Binder design against an alphaproteobacterial NTF2 family protein

A methionine on a helix near the target's C-terminus lends its flexible, nonpolar side chain to a site built from helices, strands and loops. The target is a nuclear transport factor 2 (NTF2) family protein from Alphaproteobacteria, possibly one domain of it, and the binder is a 64-residue minibinder. Every structure and binding outcome here comes from computation, not experiment.

Target sequence: MTRDEMVVNLWEREAVKKVMLRFGRALDTGDWAAYRSCFTDPVTVDFQRLTGQPIVQVDPDLFTLFASQILAPVRRHHSYSNWDINVEGDHADALVYMTSRHWRQTDFGASENAQYGWYEVRFIKQGNDWLITRLKHDFQWIGGNASLFDLNDPSLIDTMGKLFNEDTILAGATT

Starting binder: MALPMFLAFSGYQALKKHGIDASYEEVSRELDRFLAEVPPDDDPVEERRAFVEYVLRAARRARR

In silico complex, binder last:
């Protein structure tokens, strides 16, 4: 690898990192256009440990709608650390540690739920833009009020049914 | 352990797949019972499977 290739590689690592920063900031501020802009169409989602559902390949508009619906009743705060980013040509992968905090007022006072885990992310460069093509959510533990998200929202239930079904399952998928 | 709402969703989905007509609210109440009666499992896949079996058994008893 030449010096010029090393400089480009370091530059591209920072560009990939910025996509994850946009992703996290979008969640925290409810900027769903910015959130949607992070993904390829379709996007592969591995939320098996979080949901018990298989790996799916889905419309990023639908995935964004899901995020907007489940997070609507809470304030959010995402912190990212322990970055491991690898760039090879137009492909990249990252392991990013995260703490995802959620808060709302309840009838019994302020309440929180936090996830202590990481994302495993695959990216592809299209033109000058890095986009998430595969997102894996994993965790060591989830703490706090486990019922913080139990709002019995029919629109969210409908969205989850469109997101996780026989038509969206990525057949033969591993990792 | 996964968030309870996803466990409730999985039970709801399984009942629909087996032709059992139950509301999401009914499944959520069954989940409350499950969490009170059954020791937690650290593996979310196994916990999902256990709850799906639990709620199917509860639904079959009610239909009997």
């Amino acid at each position: 690898m030449t010096r010029d290739e090393m400089v480009v590689n370091l530059w591209e690592r920072e560009a990939v990192k910025k996509v994850m920063l946009r992703f996290g900031r979008a969640l925290d501020t409810g900027d769903w256009a910015a959130y949607r802009s992070c993904f390829t169409d379709p996007v592969t989602v591995d939320f098996q440990r979080l949901t018990g559902q298989p790996i799916v390949q889905v419309d990023p508009d639908l995935f964004t709608l899901f995020a907007s619906q489940i997070l609507a009743p809470v304030r959010r705060h995402h912190s990212y650390s322990n970055w491991d980013i690898n760039v090879e040509g137009d492909h990249a992968d990252a392991l990013v540690y995260m703490t995802s905090r959620h808060w709302r007022q309840t009838d019994f006072g302020a309440s929180e739920n936090a996830q202590y885990g990481w994302y495993e992310v695959r990216f592809i460069k299209q033109g000058n833009d890095w986009l998430i093509t595969r997102l894996k959510h994993d965790f060591q533990w989830i703490g706090g009020n486990a019922s913080l998200f139990d709002l019995n929202d029919p629109s969210l239930i409908d969205t989850m049914g469109k997101l996780f079904n026989e038509d969206t399952i990525l057949a033969g998928a591993t990792t | 352990m996964a968030l309870p709402m996803f466990l409730a969703f999985s039970g709801y989905q399984a009942l629909k797949k087996h032709g059992i007509d139950a509301s999401y609210e009914e499944v959520s109440r069954e989940l409350d019972r499950f969490l009170a009666e059954v020791p937690p499992d650290d593996d979310p896949v196994e916990e999902r499977r256990a709850f799906v079996e639990y709620v199917l058994r509860a639904a079959r008893r009610a239909r009997r």

That methionine is M160. At the start, the binder's first helix meets it with M5, F6 and F9, the second helix touches target I157, and the third reaches target R49 and G52. Each variant puts substitutions into the incumbent, the best binder so far, and is compared with it.

When P4L+F9L is modeled, the stability of the complex is about unchanged. Binder L4 keeps target A146, adds S147 and makes a backbone hydrogen bond to A146, as proline cannot do through its nitrogen. Binder L9 holds target M160 and F164 and trades G161 for Q53. The pose shifts and binder F6 loses M160, so gains and losses may cancel. The starting design stays.

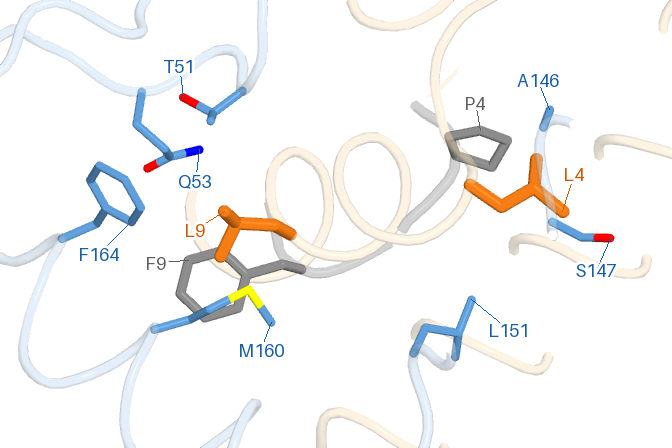
P4L and F9L near target Q53, A146, S147, M160 and F164, with old side chains gray, new ones orange and target residues blue. Only one of the repeated predictions is pictured each time, with dashes for its possible hydrogen bonds; a bond that most other predictions lack is treated as absent in the text.

Predicted affinity after F6E is sharply reduced. The original ring lies against target L50, T51, F66, I70 and M160, whereas the glutamate variant cannot be placed on the target with confidence. Burying a charge among these mostly nonpolar side chains is probably too costly.

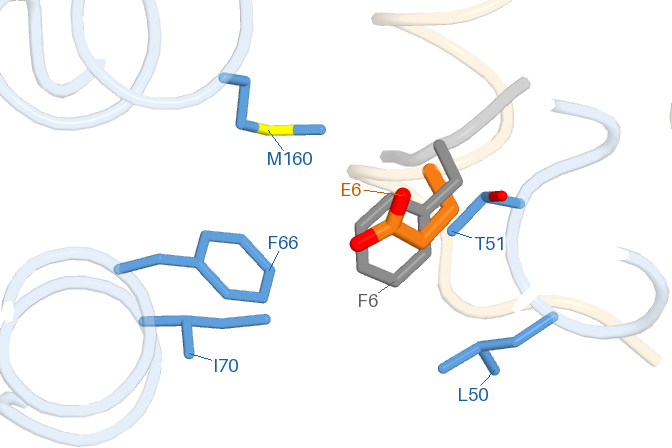
F6E with target L50, T51, F66, I70 and M160.

Given F6A+S10L, the model expects greatly diminished binding. Alanine reaches only T51 of the target pocket that the ring filled. Binder L10 rests against target G52, giving up the serine's hydrogen bond to Q53. The emptied pocket is a likely cause, though the two substitutions are not separated.

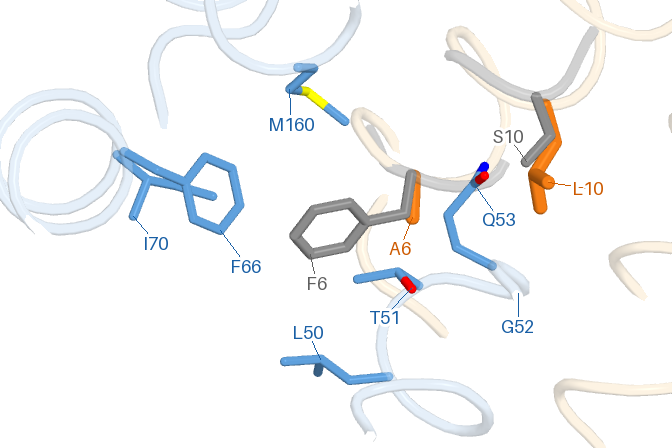
F6A and S10L among target L50, T51, G52, Q53, F66, I70 and M160.

Carrying M5W+Q13F, the modeled complex appears far less stable than the incumbent's. Binder W5 leaves target I70 but spreads over F149, D150, L151, L156 and M160, with a hydrogen bond to the L151 backbone. Binder F13 touches target G161 in place of a hydrogen bond to the F164 backbone, and binder F9 loses both G161 and F164. The added bulk may unseat the helix.

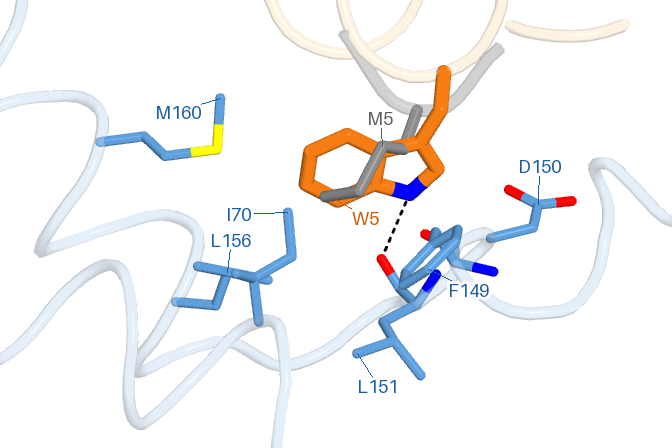
M5W with target I70, F149, D150, L151, L156 and M160.

According to the prediction, the M5I+Q13M variant binds better than the incumbent. Binder I5 keeps only target M160, and binder M13 merely grazes Q53 and F164, without the glutamine's hydrogen bond. Elsewhere, binder L3 gains target A146, F9 gains Q53, and P44 moves from R49 to F139, while S10 and Y12 lose contacts. The helix may seat better, but the contacts give no clear explanation. Both substitutions are carried forward.

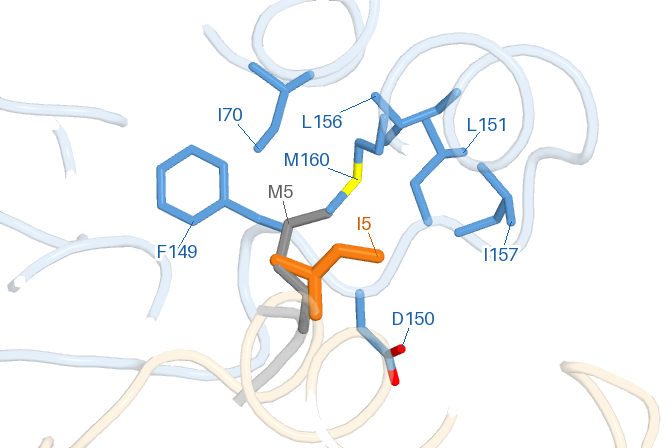
M5I with target I70, F149, L151, L156 and M160.

With I5M+F9M in place, the binder is predicted to underperform the incumbent by a wide margin. The restored M5 reaches target I70, F149 and L156 instead of M160. Binder M9 touches target I157 and M160 but gives up Q53, G161 and F164. A flexible chain may cover this patch less well than a ring, although the reversal at position 5 could also contribute.

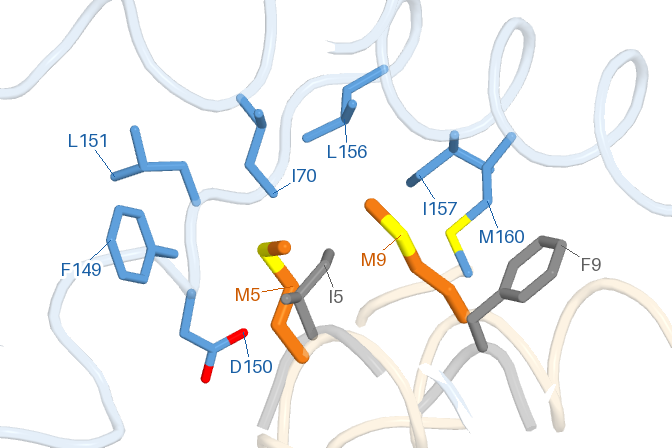
I5M and F9M with target I70, F149, L156, I157 and M160.

When F9G+Y24L is modeled, the complex is strongly destabilized. Glycine only brushes target L151, I157 and M160, leaving the ring's patch largely bare, and it also tends to weaken helices. Binder L24, on the second helix, keeps target I157 and adds L151 and N152, which evidently is not enough to rescue the pair.

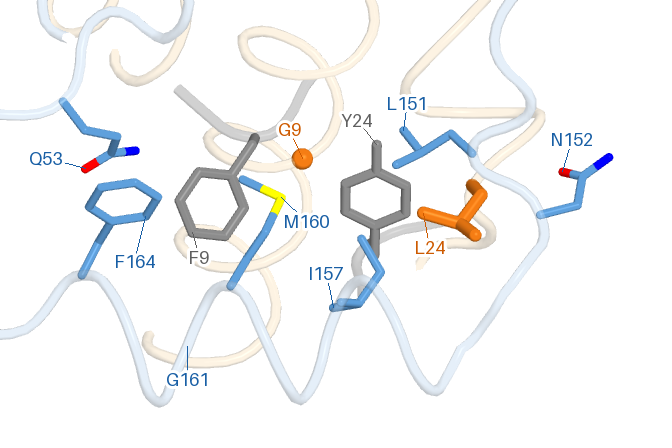
F9G and Y24L with target Q53, L151, N152, I157, M160, G161 and F164.

Predicted affinity after F9Y+Y24Q is reduced. Binder Y9 retains target Q53 and M160 and hydrogen-bonds to the M160 and G161 backbones, but loses nonpolar contact with G161 and F164. Binder Q24 still touches target I157. Both positions become more polar, and the new bonds may not repay the cost of shedding water.

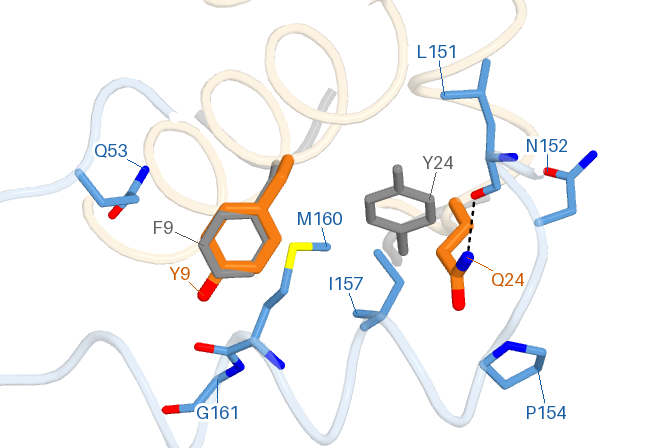
F9Y and Y24Q with target Q53, I157, M160 and G161.

Given F9W, the model expects improved binding. Tryptophan lies against target Q53, M160 and G161, although F164 drops away and binder L3 loses target A146. With no new partner to explain the gain, the broader ring plausibly covers this surface more fully, helped by the absence of a side chain on G161. F9W joins the incumbent.

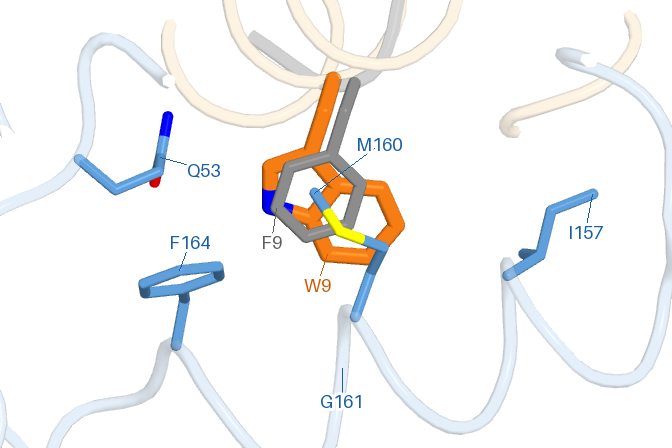
F9W with target Q53, I157, M160, G161 and F164.

Carrying V38T, the modeled complex appears about as stable as the incumbent's. This binder loop position makes no lasting contact with the target as either valine or threonine, so the hydroxyl presumably matters little. V38 stays.

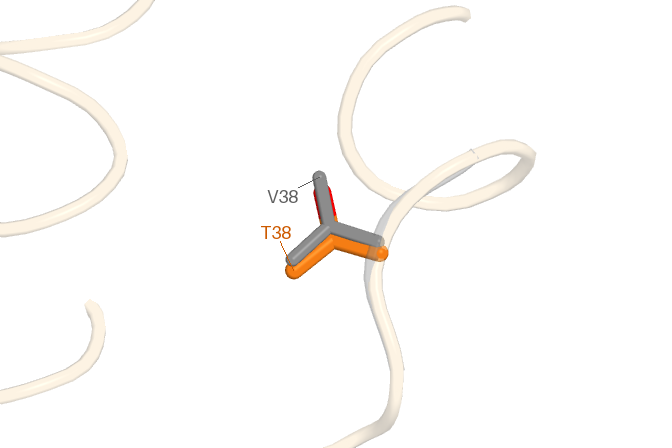
V38T, with no target residue near enough to be drawn.

According to the prediction, the I5P+V45Q variant binds worse than the incumbent. In the incumbent, I5 now touches target I70, L151, L156 and M160. Proline trades I70 and M160 for F149 and may strain the start of the helix. On the third helix, binder Q45 makes fuller contact with target R49, while binder R48 loses T51 and its hydrogen bond to the L50 backbone. Either substitution could be responsible.

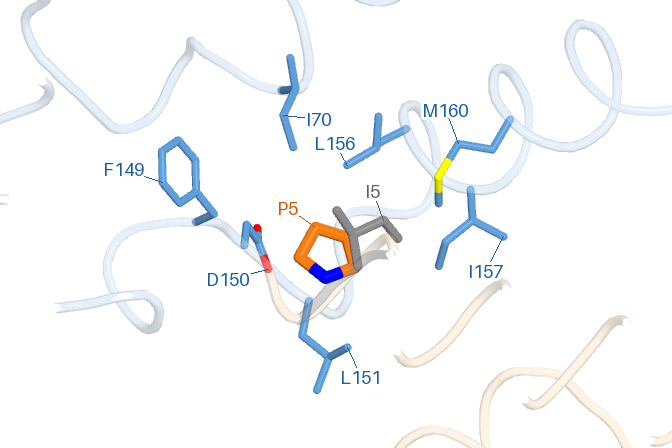
I5P with target I70, F149, L151, L156 and M160.

With I5W in place, the binder is predicted to fall far short of the incumbent. Tryptophan keeps target I70, L151 and M160 but loses L156, and the pose shifts. Binder L3 moves from target F149 to L50 and I142, P4 leaves A146 and L151, and S10 regains its bond to Q53. This single substitution suggests that the indole is too bulky to fit here without displacing its neighbors.

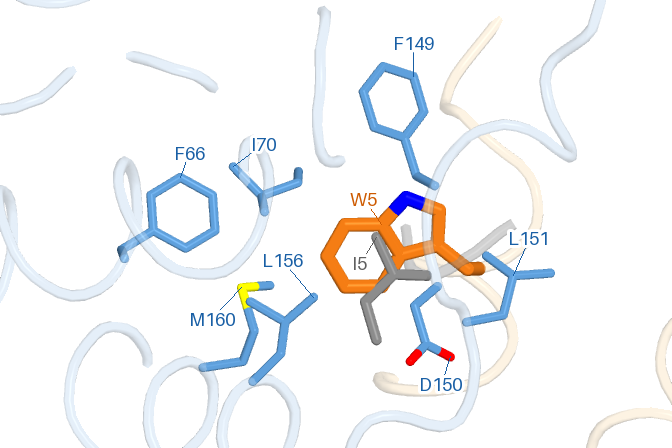
I5W with target I70, F149, L151, L156 and M160.

When V45T is modeled, the complex is essentially unaffected. The valine only skims target R49, and threonine has no persistent partner. Binder I5 also loses target M160, at no evident cost. Position 45 seems peripheral, and valine stays.

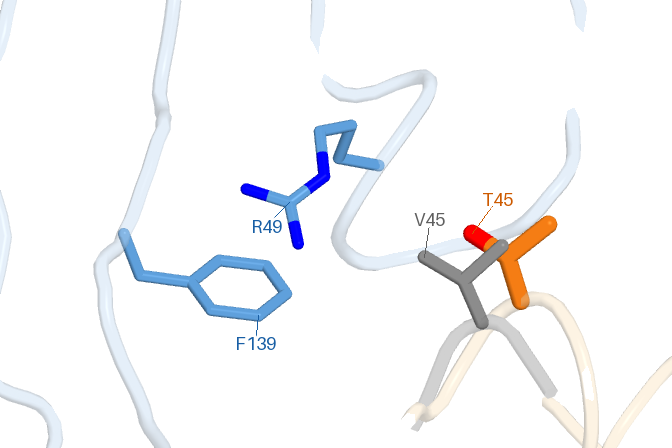
V45T near target R49 and F139.

Predicted affinity after L3F+P44K is reduced. Binder F3 extends beyond target F149 to L50, N113, I142 and A146. Binder K44 keeps target I142 and hydrogen-bonds to its backbone, but loses F139. Binder I5 also loses target M160, and R48 its bond to L50. Crowding by the ring or a charge beside nonpolar strand residues could outweigh the added contacts.

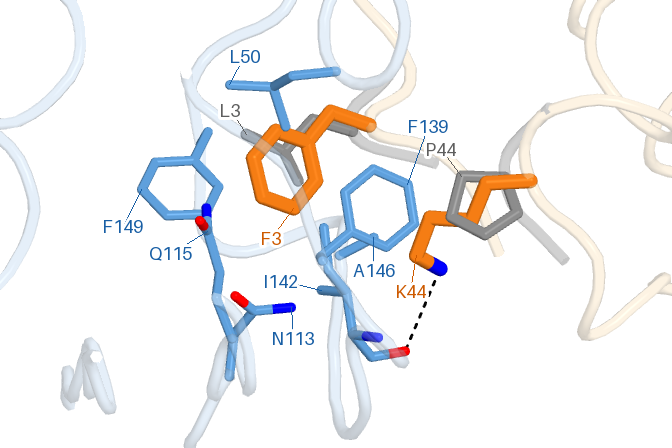
L3F and P44K with target L50, N113, F139, I142, A146 and F149.

Given M1W+F6Y, the model expects diminished binding. Binder residue 1 is marginal either way, with tryptophan just brushing target I142. Binder Y6 keeps target L50, T51, F66, I70 and M160, so lost contacts there do not explain the result. A hydroxyl buried without a partner is a plausible cost, but M1W may share the blame.

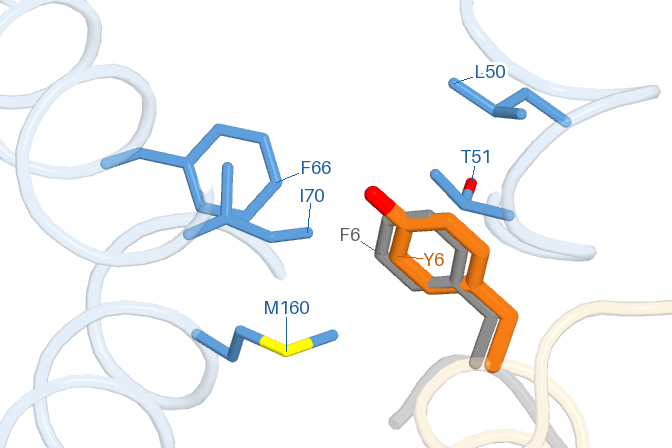
F6Y with target L50, T51, F66, I70 and M160.

Carrying F6I, the modeled complex appears far less stable than the incumbent's. Like alanine, isoleucine reaches only target T51, leaving L50, F66, I70 and M160. Being hydrophobic is apparently insufficient: this pocket seems to need the length and flat shape of a ring.

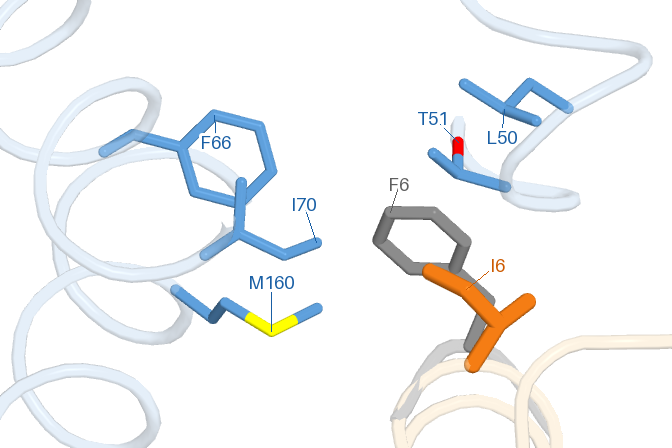
F6I with target L50, T51, F66, I70 and M160.

According to the prediction, the S28A+R48L variant binds better than the incumbent. Binder A28 grazes target L151 and N152, as serine did. Binder L48 keeps target T51 but gives up G52 and the arginine's hydrogen bonds to the R49 and L50 backbones, while binder V45 settles against R49. Removing a positive charge near target R49 may help, as may alanine's preference for helices. Both substitutions are kept, and neither can be credited alone.

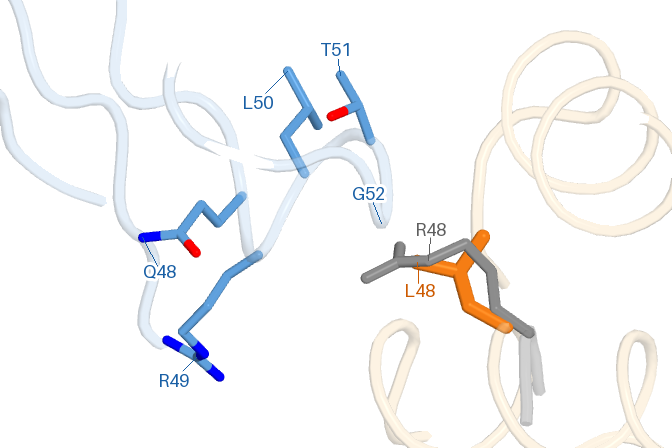
R48L with target Q48, R49, L50, T51 and G52.

With A2I in place, the binder is predicted to underperform the incumbent. The alanine only skims target A146. Isoleucine also approaches R49, L50, F139 and I142 but engages none firmly. Meanwhile binder I5 loses target M160, P44 loses I142 and V45 loses R49, suggesting that the larger side chain disturbs better contacts. A2 stays.

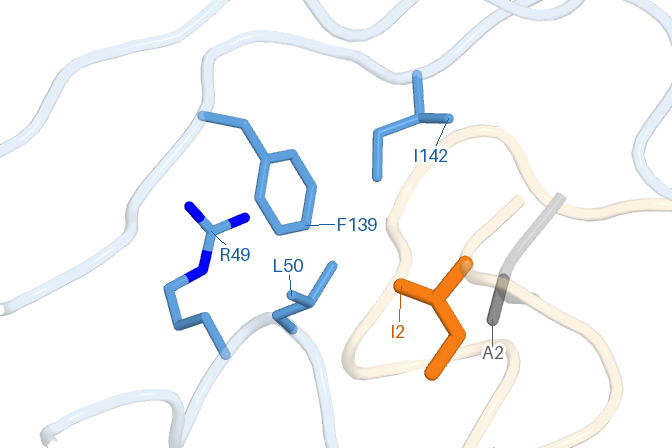
A2I near target R49, L50, F139 and I142.

The best design overall carries M5I+F9W+Q13M+S28A+R48L. It is predicted to bind far better than the starting design, and its interface is modeled with confidence.

Final binder: MALPIFLAWSGYMALKKHGIDASYEEVARELDRFLAEVPPDDDPVEELRAFVEYVLRAARRARR

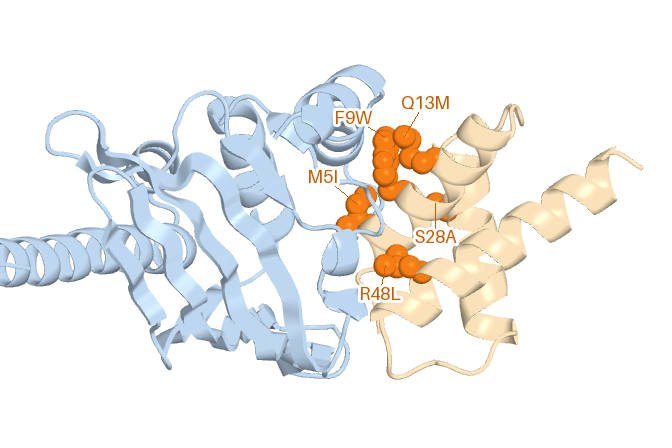
The final complex, with the target pale blue, the binder pale orange and side chains that differ from the start as orange spheres.

The predictions favor a binder whose first helix sets three nonpolar side chains around target M160. Position 6 is best as phenylalanine, filling the pocket lined by target L50, T51, F66, I70 and M160. Position 9 favors tryptophan across target Q53, M160 and G161, although leucine is tolerated alongside P4L. Position 5 suits a medium aliphatic side chain such as isoleucine, against target L151, L156 and M160.

Around this core, the favored binder keeps L3 against target F149, P4 against A146 and L151, Y24 against I157, and P44 against F139 and I142. It pairs leucine at 48, beside target T51, with alanine at 28. Threonine at 38 or 45 makes little difference. The predictions argue against charged, small or branched side chains at position 6, tryptophan at 5 and isoleucine at 2. Extra contacts or hydrogen bonds do not by themselves signal stronger predicted binding, and the fit of the nonpolar core appears to matter more.